Researcher: The target is a cysteine-rich CPCC domain-containing protein from Bacteroidota: MSNKNNKKHACPCCGYYTLNDNVGHTFQLCLVCYWEDDGIQFGDPSYEGGANRVSLIQAKENFKSFGASEREFLQYVRRPLKEEN

The starting binder, a nanobody numbered sequentially along its chain, is: QVQLQESGGGLVQPGGSLRLSCAASGSVFSIILTGWYRQAPGKQRELVAAIFIDGLTLYADSVKGRFTISRDNAKNTVYLQMNSLKPEDTAVYYCTAVDLNTGERYWGQGTQVTVSS

A model of the two together, with the target as the first chain:
């Protein structure tokens, strides 16, 4: 039997279920908002730098405001897939 | 399904330069971005530079103006030109690529860069 669950996790920036393993330093990229899974920034939402140039707090505000973690990513993001809601 | 092979690391004096190369093979047409992360002893892996499929580049603040990322699409190879190197740039540098469809990240094996007198 498979010992690996295909369990999706919510991206901490946008809330959509785009990440395979988001409880650590996987560095997977959320394709909806372009936040990277950086465990330090997840544990310290005000921390700038690391995998993401902006803090998680700022990335959340950016997503609410214009639909991406940073403006540079607007041309790359996509709407969430059905299974990601 | 993507293999990444770095080269070009080594020992260099402060103020010196190195050029890293990363050759990608396998399912390379699905890659949305490629780039370089680094990890110093006792520190977390961090972004250095990235280049997107359309040529947009991204840099960590600590390397802006000193490092330049570029890509040769014919060779599926990404380069990092590192100038004005400082001891704090000492790290293992990892080539990385992200799949367009899944967001999955691939890593190379890493190449050591040491900046020391």
């Amino acid at each position: 039997m498979s010992n690996k669950n295909n369990k999706k996790h919510a991206c901490p920036c946008c809330g959509y279920y785009t990440l395979n393993d988001n409880v650590g330093h996987t560095f997977q990229l959320c394709l909806v908002c372009y936040w990277e899974d950086d465990g330090i920034q997840f544990g310290d939402p005000s921390y700038e730098g690391g995998a993401n140039r902006v803090s998680l707090i700022q990335a959340k505000e950016n997503f609410k405001s214009f639909g991406a973690s940073e403006r540079e990513f607007l041309q790359y993001v996509r709407r969430p897939l059905k299974e990601e809601n | 399904q993507v293999q990444l092979q770095e080269s070009g690391g080594g020992l260099v004096q402060p103020g010196g330069s190195l050029r890293l190369s990363c050759a990608a093979s396998g399912s390379v047409f699905s890659i949305i971005l490629t780039g370089w992360y680094r990890q110093a002893p006792g520190k977390q892996r961090e972004l250095v530079a990235a280049i997107f499929i359309d040529g947009l580049t991204l840099y960590a603040d600590s390397v802006k103006g000193r490092f330049t990322i570029s890509r040769d699409n014919a060779k599926n190879t990404v380069y990092l030109q590192m100038n004005s190197l400082k001891p704090e740039d000492t790290a293992v540098y990892y080539c990385t690529a992200v799949d367009l469809n899944t967001g999955e990240r691939y890593w190379g094996q890493g190449t050591q860069v040491t900046v020391s007198s």

Modeller: Every structure and binding effect we discuss is computed, not measured.

Researcher: The first step mutates the binder from L to E at position 58 in CDR2 and N to Y at position 101 in CDR3. L58 packs against target R53 and F73, while N101 grazes target L31. How does the variant stack up against the start?

Modeller: Far behind in predicted binding, with no reliable pose, so the start remains our reference. A charge may sit poorly against target F73, though the two mutations cannot be separated.

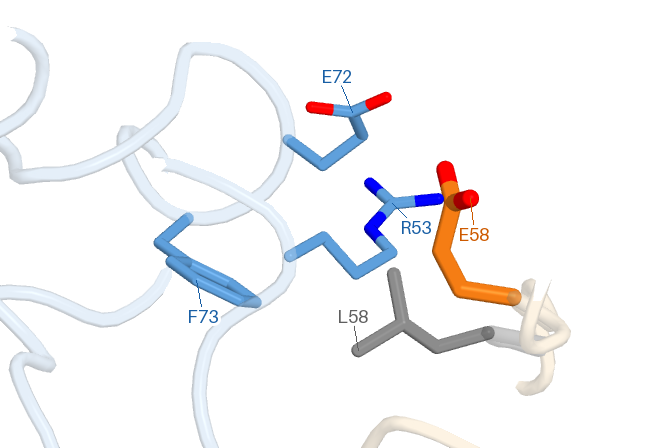
L to E at position 58, overlaid on the reference pose near target R53, E72 and F73, with the old side chain gray, the new orange and target residues blue. Only one of the repeated predictions is pictured each time, with dashes for its possible hydrogen bonds; a bond that most other predictions lack is treated as absent in the text.

Researcher: Next is L to I at both positions 33 and 58. L33, in CDR1, brushes target L29, and L58 meets target R53 and F73. Is stronger binding predicted?

Modeller: Yes, and this becomes the reference. I58 keeps both partners, while I33 lightly touches target L29 and Y34. Branched isoleucine may fit more snugly, but either mutation could be responsible.

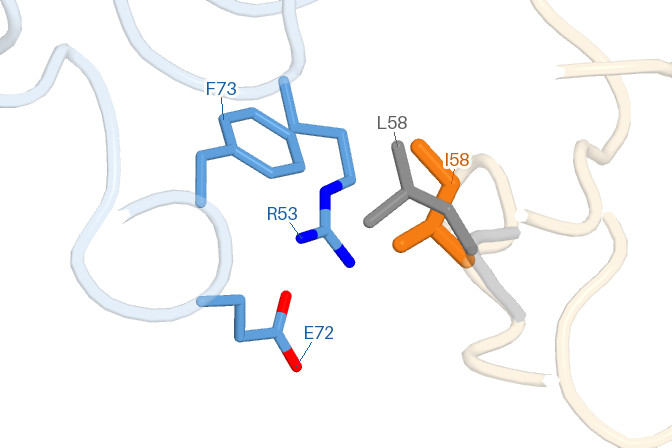
L to I at position 58, with target R53, E72 and F73.

Researcher: Take L to F at position 56, D to N at 99 and N to Y at 101. L56, in CDR2, rests on target Y76, D99 has no steady partner, and N101 skims target L31. Does the interface improve?

Modeller: No, predicted binding worsens sharply. F56 adds target E72 and Y101 still skims L31, but binder Y37 and V98 lose their packing on target F27 and L29. Replacing D99 might unsettle CDR3.

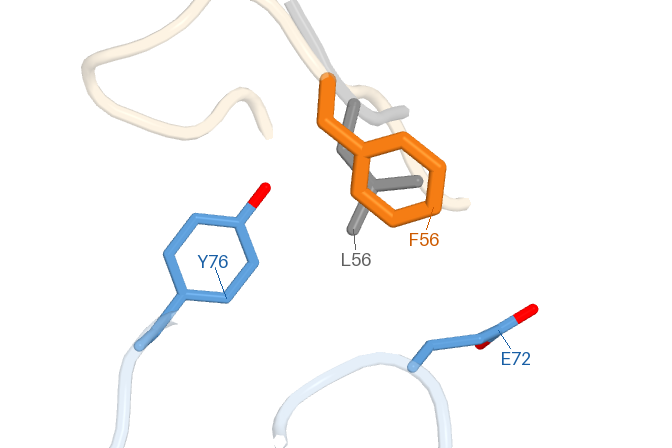
L to F at position 56, with target E72 and Y76.

Researcher: How would you categorise F to S at position 29, I to N at 53, L to F at 56 and L to K at 100? L56 contacts target Y76, L100 grazes target L31, and the others lack steady partners.

Modeller: Affinity-enhancing in the prediction, giving a new reference. Only F56 gains a contact, spanning target E72 and Y76. Its broader ring may help, but it also appeared in the previous step, so the accompanying mutations matter.

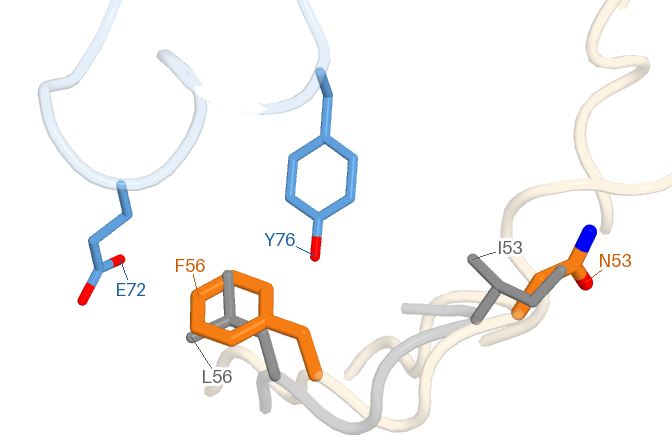
L to F at position 56 and I to N at 53, with target E72 and Y76.

Researcher: Now F to L at position 52, I to F at 58, N to E at 101 and G to A at 103. F52, in CDR2, nestles against target Y34, F73 and Y76, and I58 against R53 and F73. N101 brushes target L31, and G103, in CDR3, bonds backbone to backbone with target L29. Where does this stand?

Modeller: Far behind in the prediction, without a dependable pose. Losing a ring from that aromatic cluster is one plausible cause.

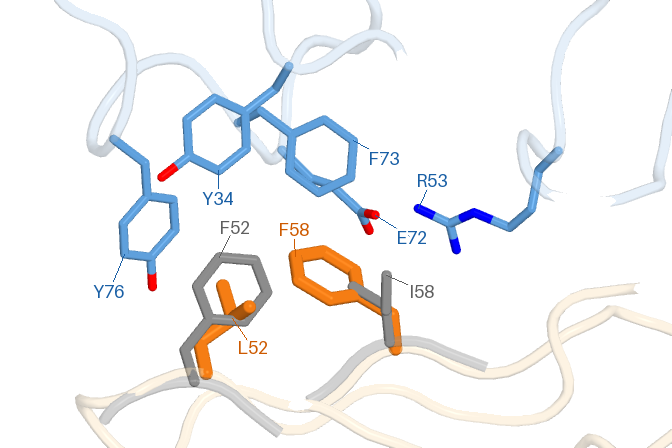
I to F at position 58 and F to L at 52, overlaid near target Y34, R53, F73 and Y76.

Researcher: Consider D to F at position 54, G to F at 103 and R to F at 105. D54 hydrogen-bonds and packs with target Y76, and G103 pairs with target L29. R105 lies on target F27, bonds to its backbone and forms a salt bridge with E36. Is tighter binding expected?

Modeller: No, much weaker, and the pose is uncertain. Phenylalanine side chains cannot supply those hydrogen bonds or the salt bridge, which probably contributes.

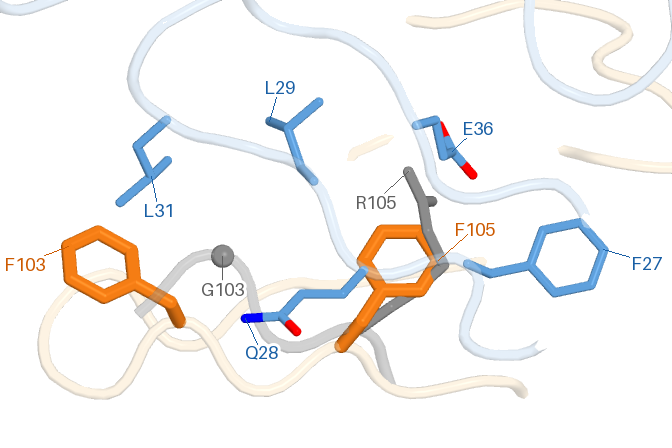
G to F at position 103 and R to F at 105, overlaid near target F27, L29 and E36.

Researcher: Do Y to E at position 59 and K to Y at 100 improve the fit? The old residues only graze target R53 and L31, respectively.

Modeller: No, predicted binding worsens. E59 gains a backbone hydrogen bond to target R53, and Y100 still grazes L31. These contacts don't explain the decline.

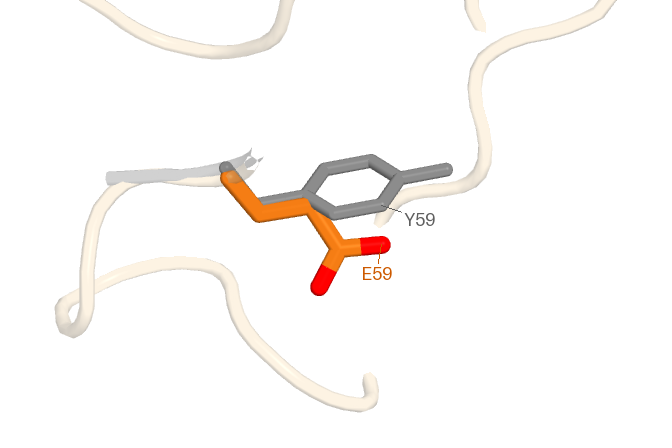
Y to E at position 59, with no target residue close enough to draw.

Researcher: Categorise F to Y at position 56, I to V at 58 and G to A at 103. F56 covers target E72 and Y76, I58 meets R53 and F73, and G103 bonds to L29.

Modeller: Strongly affinity-reducing, as modelled. Y56 adds a hydrogen bond to target E72, but the shorter V58 loses F73. A103 leans on target L31 instead of bonding to L29. Binder T102 also loses its backbone bond to target Q28, and binder L47 its packing on R53. The added methyl may push CDR3 off the target's strand.

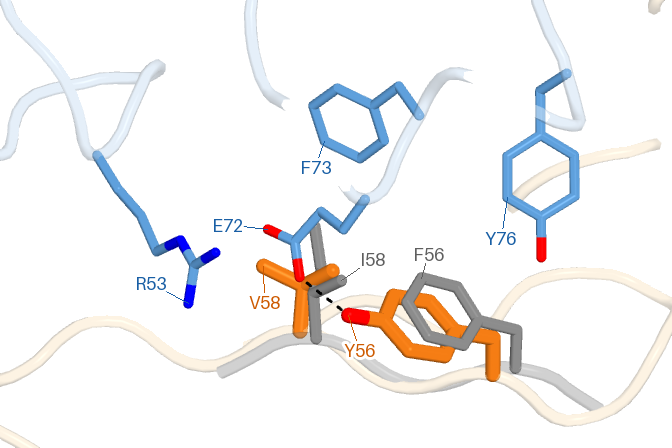
F to Y at position 56 and I to V at 58, with target R53, E72, F73 and Y76.

Researcher: Next come F to W at position 52, D to N at 54, N to I at 101 and G to F at 103. F52 sits in the target's aromatic cluster, while the others touch target Y76, L31 (faintly) and L29, respectively. How does this compare?

Modeller: Far behind in predicted binding. W52 keeps the cluster and N54 the hydrogen bond, but I101 loses contact and F103 trades the L29 bond for packing on target L31. The pose shifts, perhaps to accommodate the bulk. Binder I32 and F56 gain target Y76 and R53, while framework contacts with target G50 and A51 are lost.

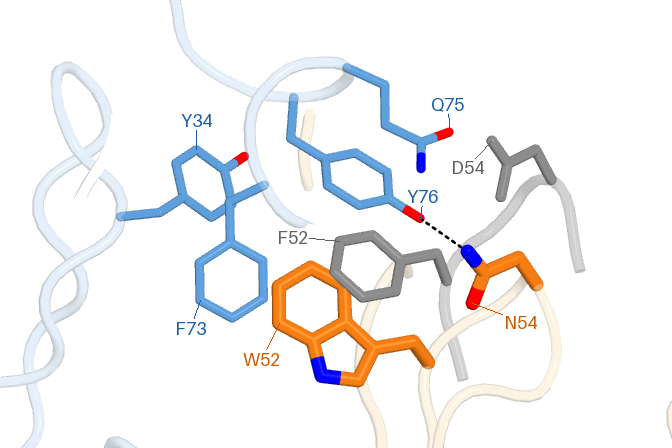
F to W at position 52 and D to N at 54, with target Y34, F73 and Y76.

Researcher: Take F to L at position 52, I to D at 58 and Y to S at 59. F52 and I58 share target F73, and Y59 skims target R53. Is stronger binding predicted?

Modeller: No, far weaker, with no trustworthy pose. As in the first step, an acid at 58 may suit the F73 ring poorly despite R53 nearby, though F52 is also gone.

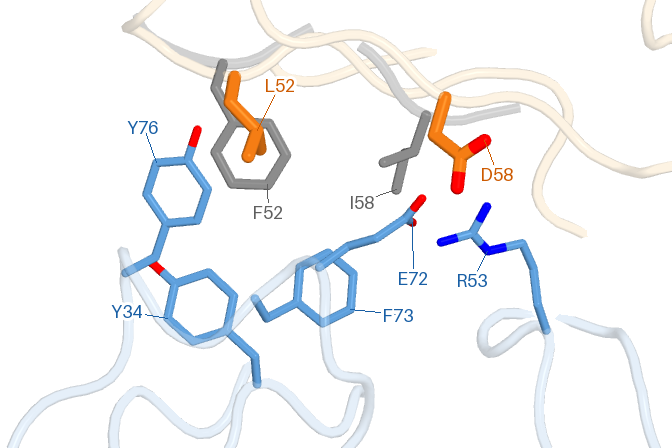
F to L at position 52 and I to D at 58, overlaid near target Y34, R53, F73 and Y76.

Researcher: Now S to I at position 30, N to Y at 101 and E to D at 104. S30 has no steady partner, N101 brushes target L31, and E104, in CDR3, hydrogen-bonds to target N20. Does complementarity improve?

Modeller: Yes, predicted binding improves, and this becomes the reference. D104 bonds to both target N20 and Q28, so the shorter acid may be better placed, though it isn't tested alone. I30 and Y101 add no contacts. Y101 is evidently tolerable here, which casts suspicion on its companions in the first and third steps.

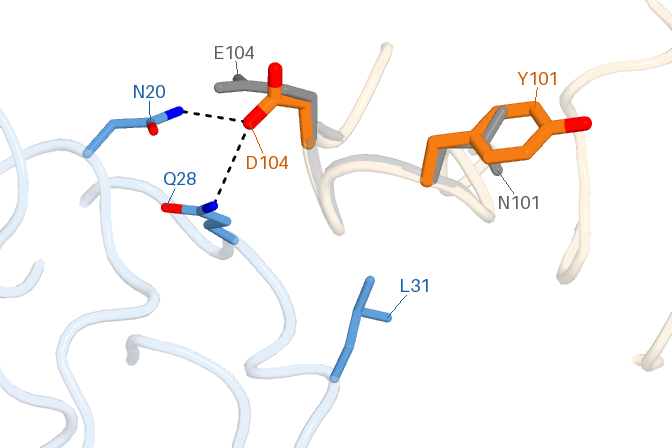
E to D at position 104 and N to Y at 101, with target N20, Q28 and L31.

Researcher: Categorise F to E at position 52 and T to I at 102. F52 contacts target Y34, F73 and Y76, and T102 makes a backbone bond to target Q28.

Modeller: Predicted to be strongly affinity-reducing, with no convincing pose. Burying a charge among aromatic rings is probably costly.

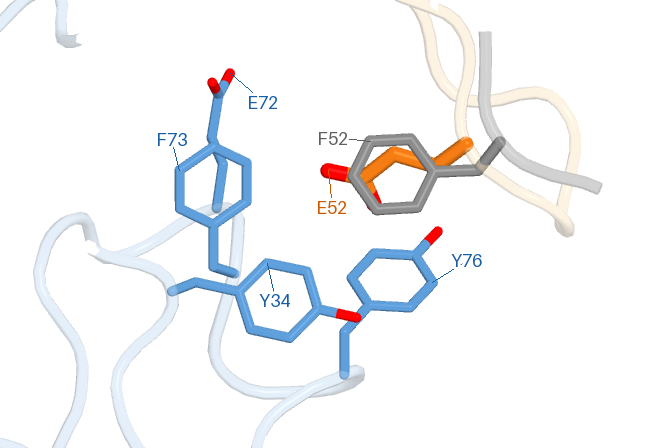
F to E at position 52, overlaid near target Y34, F73 and Y76.

Researcher: What about F to Y at position 52, D to I at 54, K to R at 100 and R to F at 105? F52 and D54 share target Y76, K100 grazes L31, and R105 holds F27 and E36. Ahead or behind?

Modeller: Far behind in the prediction, and the pose is unreliable. The mutations at 52 and 100 are conservative, so I suspect the polar side chains removed at 54 and 105.

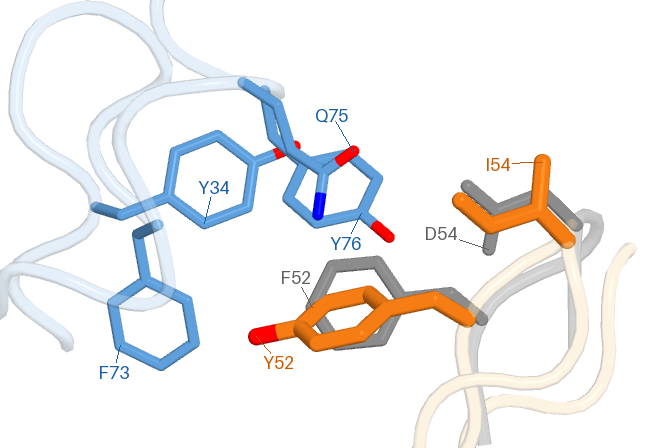
F to Y at position 52 and D to I at 54, overlaid near target Y34, F73 and Y76.

Researcher: Take Y to D at position 59 and R to Y at 105. Y59 skims target R53, and R105 engages target F27 and E36. Is tighter binding expected?

Modeller: No, much weaker, without a credible pose. Tyrosine could pack against target F27 but has no positive charge for E36, a likely handicap.

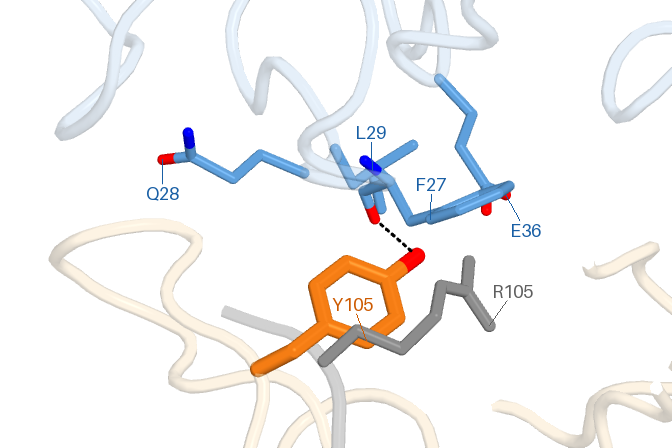
R to Y at position 105, overlaid near target F27 and E36.

Researcher: Do F to Y at position 56 and G to A at 103 improve the interface? F56 lies on target E72 and Y76, and G103 pairs with target L29.

Modeller: No, predicted binding falls steeply, even with I58 retained. Y56 keeps both partners, but A103 again swaps the L29 bond for packing on target L31, and binder T102 again loses target Q28. Binder Y37 and I58 also stop packing on target E36 and R53. The repeat suggests that backbone pairing needs glycine, although Y56 is present both times.

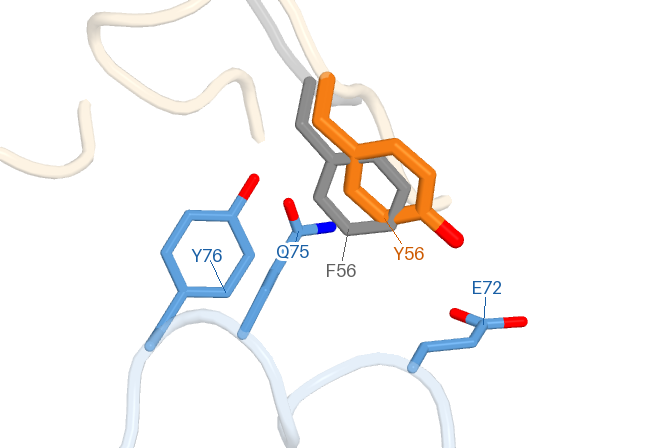
F to Y at position 56, with target E72, Q75 and Y76.

Researcher: Categorise F to I at position 56, I to W at 58 and G to Y at 103. The old residues meet target E72 and Y76, R53 and F73, and L29, respectively.

Modeller: Strongly affinity-reducing in the prediction, with the pose unresolved. Large rings at 58 and 103 may crowd the interface.

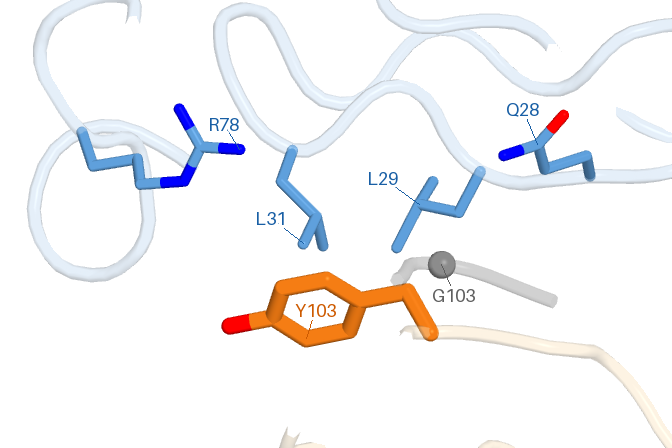
G to Y at position 103, overlaid near target Q28, L29 and L31.

Researcher: Next are F to I at position 56, G to L at 103 and R to Y at 105. F56 touches target E72 and Y76, G103 bonds to L29, and R105 grips F27 and E36. How does this stack up?

Modeller: Far behind in predicted binding, again with no dependable pose. Disturbing both CDR3 anchors together is a plausible cause.

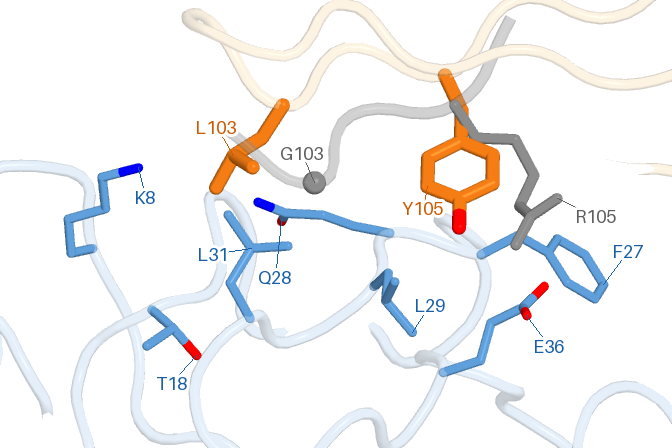
G to L at position 103 and R to Y at 105, overlaid near target F27, L29 and E36.

Researcher: Consider D to Q at position 54 and Y to L at 59. D54 bonds and packs with target Y76, and Y59 brushes target R53. Is stronger binding predicted?

Modeller: No, far weaker. Q54 only grazes target Y76, while L59 still brushes R53. The longer glutamine may be misplaced for the hydrogen bond, though every variant replacing Y59 also fares worse.

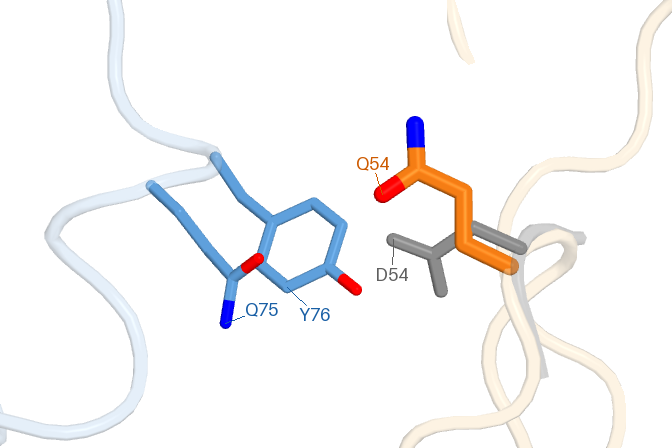
D to Q at position 54, with target Q75 and Y76.

Researcher: Which design is best overall?

Modeller: The reference from step eleven, predicted to bind far better than the start, with a confidently modelled interface. It carries S29, I30, I33, N53, F56, I58, K100, Y101 and D104: QVQLQESGGGLVQPGGSLRLSCAASGSVSIIIITGWYRQAPGKQRELVAAIFNDGFTIYADSVKGRFTISRDNAKNTVYLQMNSLKPEDTAVYYCTAVDKYTGDRYWGQGTQVTVSS

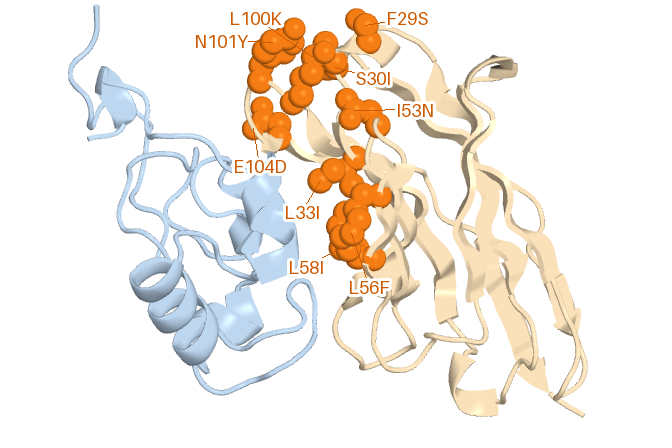
The final complex, with the target pale blue, the binder pale orange and side chains differing from the start as orange spheres.

Researcher: What does this target want from a binder?

Modeller: The predictions favor hydrophobic packing in CDR2: F52 against target Y34, F73 and Y76, F56 across E72 and Y76, and I58 against R53 and F73. The short acid D54 adds a hydrogen bond to target Y76.

In CDR3 they favor backbone bonds from T102 and G103 to target Q28 and L29, D104 reaching target N20 and Q28, and positively charged R105 engaging target F27 and E36. Binder V98 packs on target L29.

The unchanged framework contributes too. Binder Y37, R45 and W107 surround target F27, Y37 also bonds to target E36, and binder L47 pairs with the backbone of target G50.

The predictions disfavor any side chain at 103, aromatics at 105, acids or bulky rings at 58, and replacing F52, D54 or Y59. Because mutations always come in groups, each of these preferences is an inference.